Engineer: The target is an SCP2 sterol-binding domain-containing protein from Actinomycetota.

Target sequence: MAESVQEFFKELPGRADQSKTAGMNNSYLFDIEGAGQWLVAVEDGTVNVSEGGGDADTTITTSEETMMAVVRGEQNPTTAYMTGKLKIKGDMGAAMKLQKLF

Starting minibinder: GELRREEERELIRRLARRHARQVRRALDNGDPGVAALFRRIFRRFEEEILPRFDDPEEREEAEEAFGQYLFEFVMAQ

Co-folded model of the target and the binder:
């Protein structure tokens, strides 16, 4: 289990479940307040992550605390979105698919 | 106790299933108002379901269950 946001994003390409991400073709900018930005590209089961900002189909903005709760399975992303702990800009359909990465 | 928890869980599940159809249609049609739809759905959950729980921990559990069911039903469509 990742112990930090940095560790989660570093490990994400190797830990992502290819069966769950098959058929996805989406890009996400994660803007984690207090920790930094990560660009995540999912291309038919392959997950690529680069540190730093950039253009993406969907931008996810949240706190480091919320992000870690999501990573640990203590907070599902849909509930975090609906309760205002996580903000989404861009393709909402792609955002719904995001939960497959956790 | 347990009967009430099962009854409460089923109410949450039914509400999520009903709203999942709305969300699925909005996503399929490329509806630009889908974010507003999510806000409306959650407000309805807050009005209809959350008042049934007095304990803040139970309210948080209900919120988690609703979000999870909604996700599962939307993705299963």

All structures and binding outcomes here are computed predictions, not measurements.

How does the binder fare with E63->Q/E64->I?

Analyst: It ranks far worse than the start, which remains our reference. On binder helix 3, E63 makes a backbone hydrogen bond to target T79, while E64 hydrogen-bonds to target Q75 and N76. The candidate has no reliable placement on the target. Isoleucine's inability to form side-chain hydrogen bonds may matter, but the two mutations aren't separated.

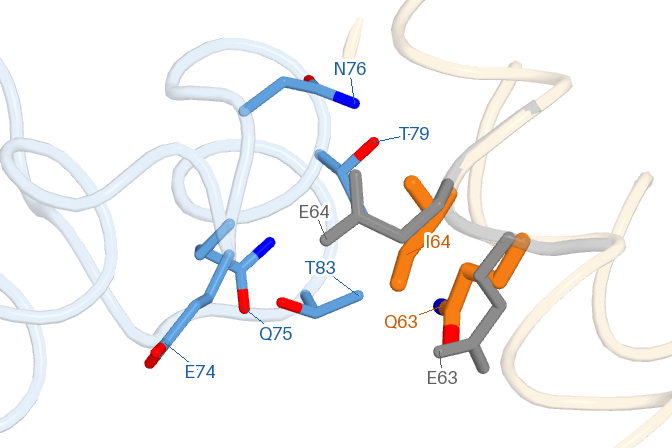
E64->I/E63->Q overlaid on the reference pose near target E74, Q75, N76 and T79, with old side chains gray, new ones orange and target residues blue. Here and below, any dashes link polar atoms that lie close in one sampled model; the description keeps to bonds found in a majority of the models.

Engineer: What about F42->M/E63->K/G67->F?

Analyst: That ranks far worse too, with an uncertain binding mode. In the reference, F42 on helix 2 rests against target M82 and T83, and G67 on helix 3 grazes target N76, T78, T79 and M82. A phenyl ring may not fit where glycine sits, though either other mutation could contribute.

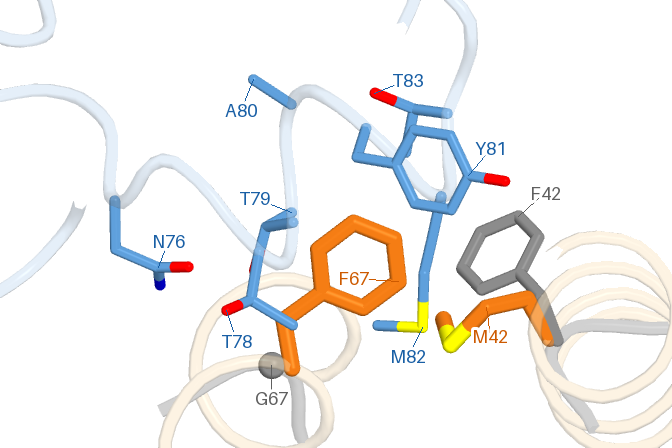
G67->F/F42->M overlaid on the reference pose near target T78, T79, M82 and T83.

Engineer: And F38->H alone?

Analyst: It is predicted to be strongly deleterious. F38, on binder helix 2, nestles among target Y81, M82, M92 and M96, and with histidine no dependable complex emerges. The smaller, more polar ring probably suits this hydrophobic patch poorly.

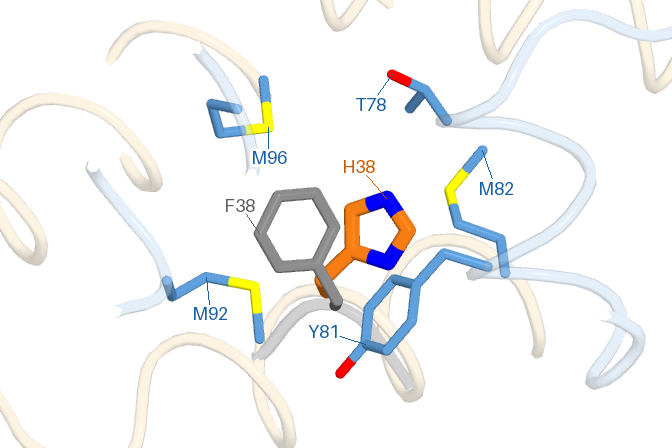
F38->H overlaid on the reference pose among target Y81, M82, M92 and M96.

Engineer: How does E64->N/F71->H compare?

Analyst: It ranks better and becomes the reference. The shorter, uncharged N64 keeps hydrogen bonds to target Q75 and the N76 backbone, and now lies against N76 instead of Q75 and T79. Further along helix 3, H71 meets target M96 and Q99, as phenylalanine did, and binder M75 gains contact with target M96. Histidine may suit the polar neighborhood of target Q99, but the gain belongs to the pair.

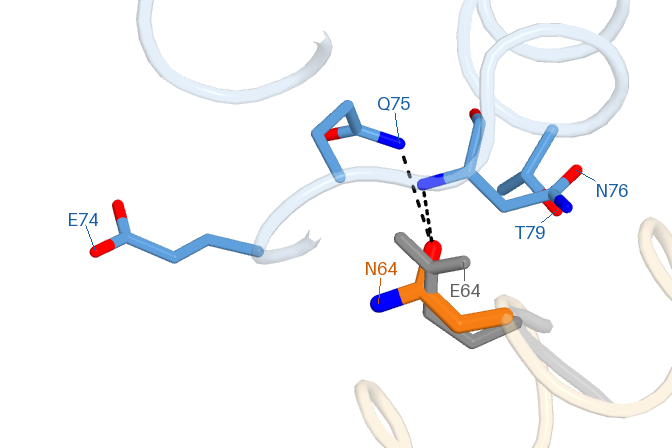
E64->N beside target E74, Q75, N76 and T79.

Engineer: What does E63->A do on that background?

Analyst: It is predicted to be beneficial and is carried forward. A63 makes the same backbone hydrogen bond to target T79 that glutamate did, so the contacts don't explain the gain. Alanine's preference for helices might help hold that backbone in place.

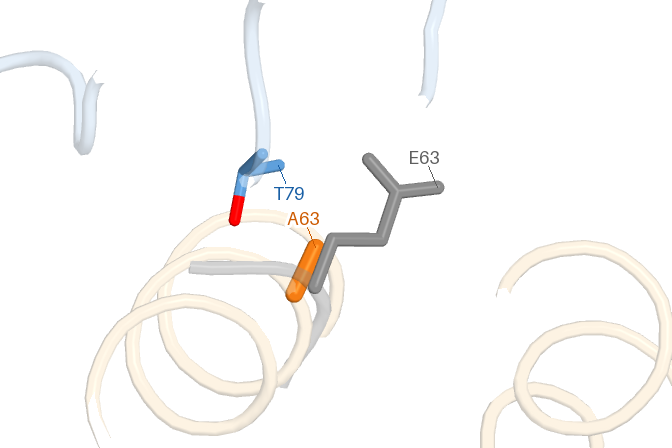
E63->A next to target T79.

Engineer: Where does A35->D/F38->E land?

Analyst: It ranks far worse and cannot be placed with confidence. In the reference, A35 on helix 2 brushes target Y81, while F38 presses against target Y81 and M82. Burying two carboxylates against these largely nonpolar side chains would probably be costly.

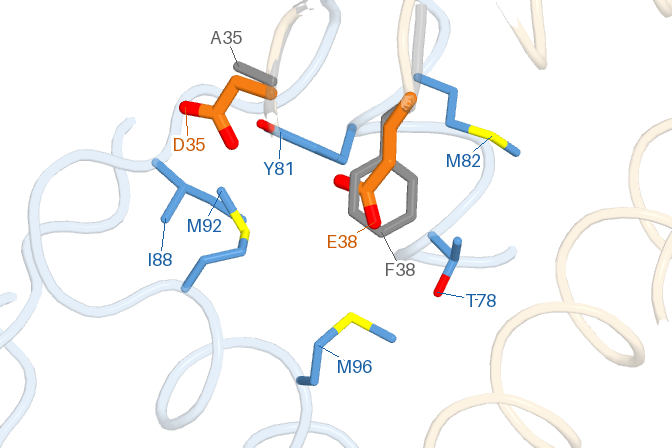
F38->E/A35->D overlaid on the reference pose near target Y81, M82, M92 and M96.

Engineer: How about L27->F/E60->L/Q68->R?

Analyst: This candidate ranks worse. On helix 1, F27 keeps leucine's contact with target M92 and also reaches M96. On helix 3, L60 loses glutamate's faint contact with target E74, and R68 only skims target N76, to which glutamine hydrogen-bonded. Those changes may outweigh the added packing, although the individual effects are unknown.

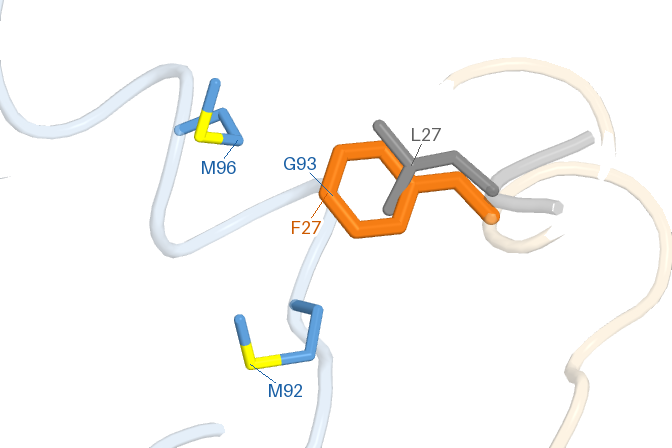
L27->F beside target M92, G93 and M96.

Engineer: What happens with F42->Y/E60->H/Q68->A?

Analyst: The combination ranks better, and all three mutations enter the reference. Y42 preserves the aromatic contact with target M82 and T83, and H60 hydrogen-bonds to the backbone of target E74, which glutamate hardly reached. Meanwhile, A68 gives up the hydrogen bond to target N76, and binder N64 loses its bond to target Q75. The new bond and the removal of a negative charge near target E74 may compensate, but no single mutation can take the credit.

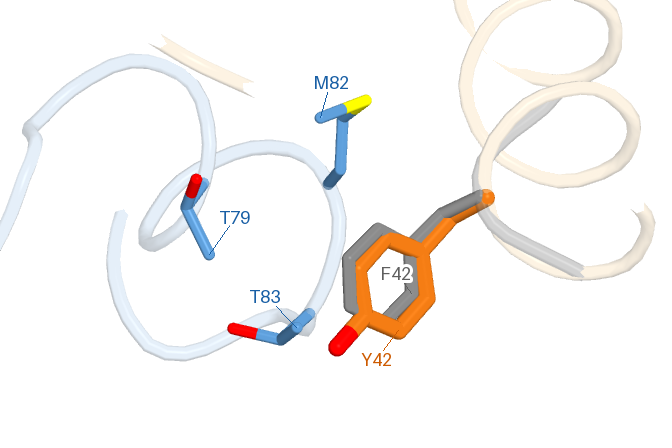
F42->Y beside target T79, M82 and T83.

Engineer: What is the prediction for E8->A?

Analyst: It is predicted to be neutral, so the reference keeps E8. Neither side chain at this helix 1 position makes a lasting contact with the target, which probably explains the indifference.

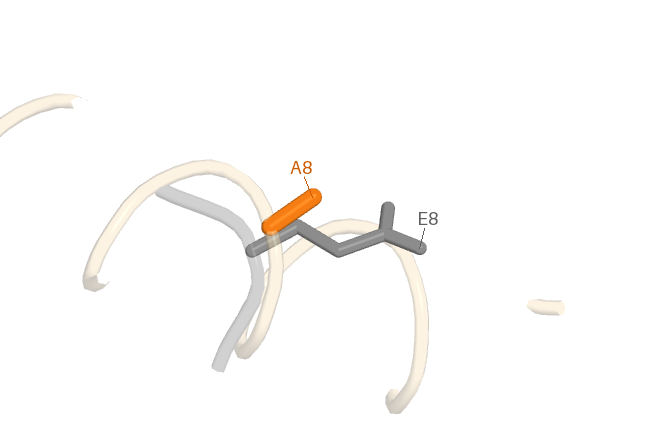
E8->A, with no target residue near enough to draw.

Engineer: And G1->S/L11->A/Q22->A?

Analyst: It ranks about the same and isn't adopted. Binder position 1 is in a loop, and 11 and 22 are on helix 1. None engages the target steadily, before or after mutation.

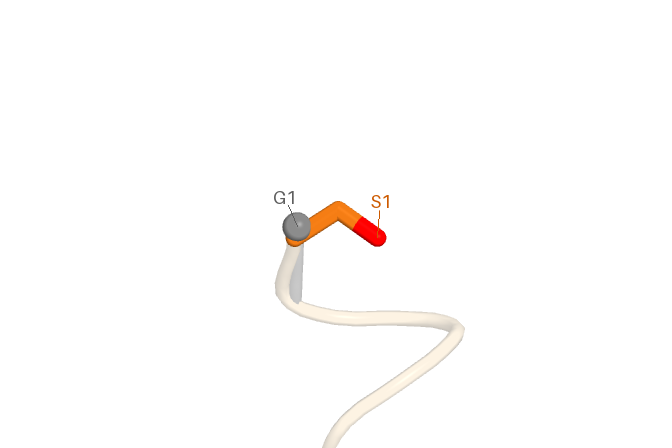
G1->S, with no target residue within drawing range.

Engineer: How does Y42->F/G67->N fare?

Analyst: It ranks far worse, without a trustworthy pose. In the reference, Y42 lies against target M82 and T83, and G67 makes a backbone hydrogen bond to target T79. Earlier references accommodate F42, so suspicion falls on N67, whose side chain may keep the helix from approaching closely. That remains an inference.

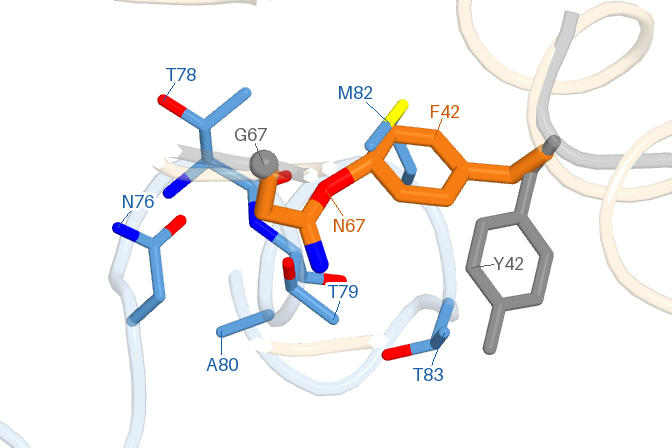
G67->N/Y42->F overlaid on the reference pose near target T78, T79, M82 and T83.

Engineer: What comes of A35->M/A68->L/V74->M?

Analyst: Together they are predicted to be strongly deleterious. Despite their size, M35 and L68 still only graze target Y81 and N76, respectively. On helix 3, V74 sat snugly against target M96, but M74 scarcely meets it, and binder M75 loses its contacts with target M96 and K97. The added bulk may unseat this end of the helix.

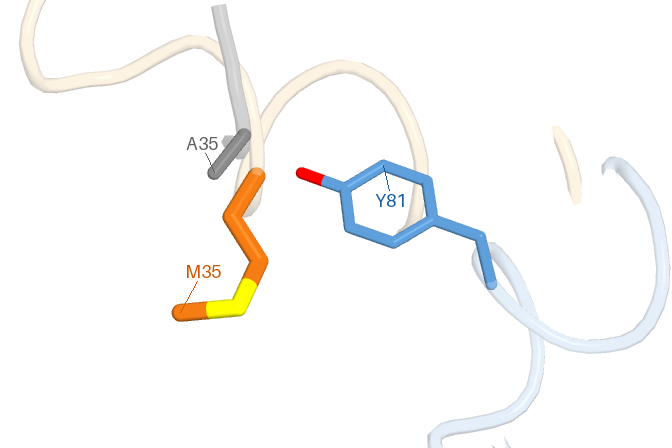
A35->M next to target Y81.

Engineer: What about F38->I/L70->M?

Analyst: That ranks far worse, and its docking is unresolved. In the reference, F38 contacts target Y81 and M82, and L70 meets the same M82 from helix 3. Both replacements are hydrophobic, which suggests that shape matters as well as greasiness around this methionine.

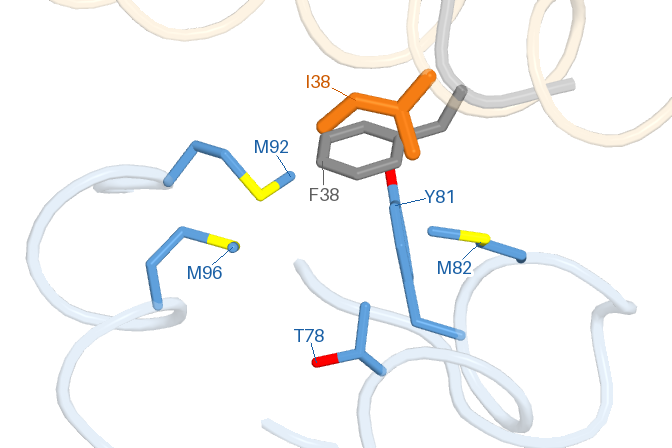
F38->I among target T78, Y81, M82, M92 and M96.

Engineer: Where does F66->I/G67->Y/A68->N rank?

Analyst: Far worse, with no convincing complex. In the reference, these helix 3 neighbors supply F66's packing against target M82, G67's backbone bond to target T79 and A68's light touch on target N76. Crowding by tyrosine would fit the other replacements of G67, though losing the F66 ring could also hurt.

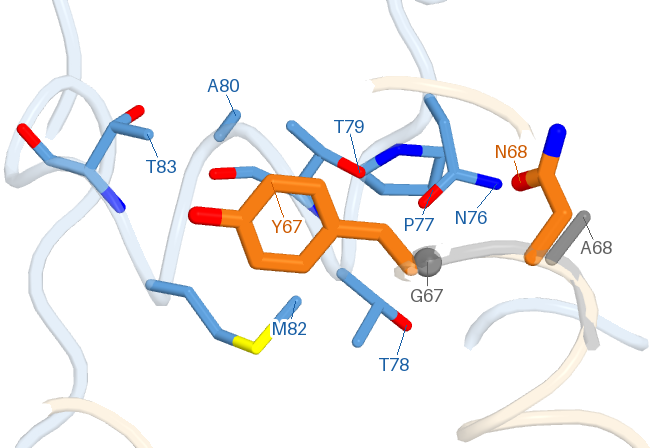
G67->Y/A68->N overlaid on the reference pose near target N76, T78, T79 and M82.

Engineer: How does A35->W/A68->S/M75->Y do?

Analyst: It ranks far worse, and the contacts don't readily say why. W35 now packs against target Y81, binder F38 gains target M96, and S68, like alanine, just skims target N76. On helix 3, Y75 keeps target K97 but trades M96 for packing and a hydrogen bond with target K100. Evidently, new contacts don't guarantee a better prediction.

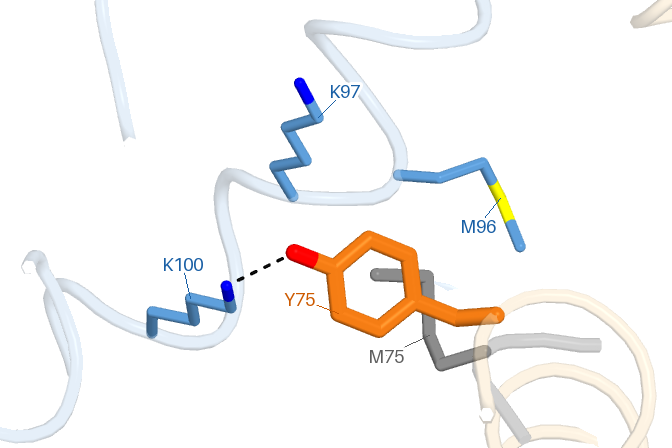
M75->Y beside target M96, K97 and K100.

Engineer: And A35->V/A63->M?

Analyst: The pair is predicted to be highly deleterious, leaving the binder's placement in doubt. In the reference, A35 lightly touches target Y81 and A63 bonds through its backbone to target T79. Position 63 accommodates glutamate in earlier references, so size alone is a weak explanation there. Branched valine might disturb helix 2, but the cause is unresolved.

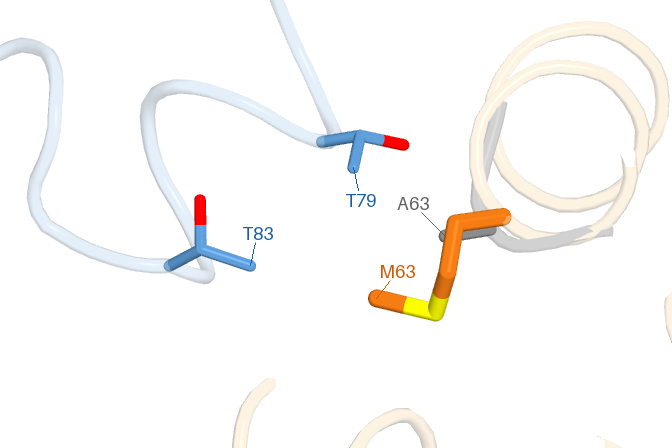
A63->M near target T79 and T83.

Engineer: What does L27->I/H71->L give?

Analyst: It is predicted to be neutral, and the reference stands. I27 keeps target M92 and adds M96, while V34 on binder helix 2 loses target M92. L71 retains contact with target M96 and Q99 but lacks histidine's hydrogen bond to the M96 backbone. The gains and losses may cancel.

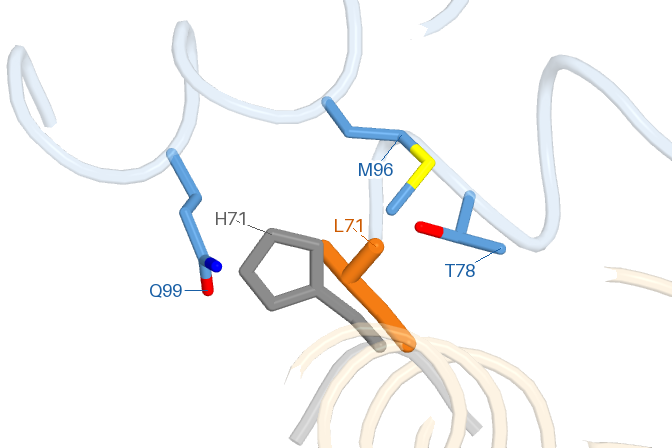
H71->L beside target T78, M96 and Q99.

Engineer: Which design is best overall?

Analyst: The one carrying F42->Y/E60->H/E63->A/E64->N/Q68->A/F71->H. It ranks far better than the start and has a confidently predicted interface.

Its sequence: GELRREEERELIRRLARRHARQVRRALDNGDPGVAALFRRIYRRFEEEILPRFDDPEERHEAANAFGAYLHEFVMAQ

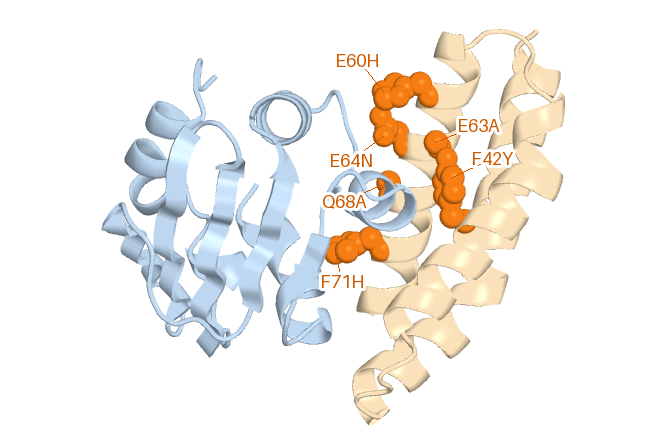
The whole final complex, with the target pale blue, the binder pale orange and side chains that differ from the start as orange spheres.

Engineer: So what does this target want from a binder?

Analyst: The predictions favor well-fitted hydrophobic side chains around the target's methionines. Binder F38, Y42, F66 and L70 surround target M82, binder L27 and V34 cover target M92, and binder H71, V74 and M75 meet target M96. The clearest case is phenylalanine at binder position 38, where histidine alone causes a large drop. Position 42 accommodates phenylalanine or tyrosine, and 71 appears to tolerate leucine as well as histidine.

Along the target's E74 to N76 loop, they favor polar side chains that hydrogen-bond to its backbone, such as binder H60 and N64, although both arrive with other mutations. Beside target T79, they favor binder A63 and G67, which bond through their own backbones.

The predictions argue against polar or charged residues at binder position 38 and, with less certainty because the mutations come in groups, against replacing G67, enlarging A35, making position 64 hydrophobic, or pulling positions 74 and 75 away from target M96.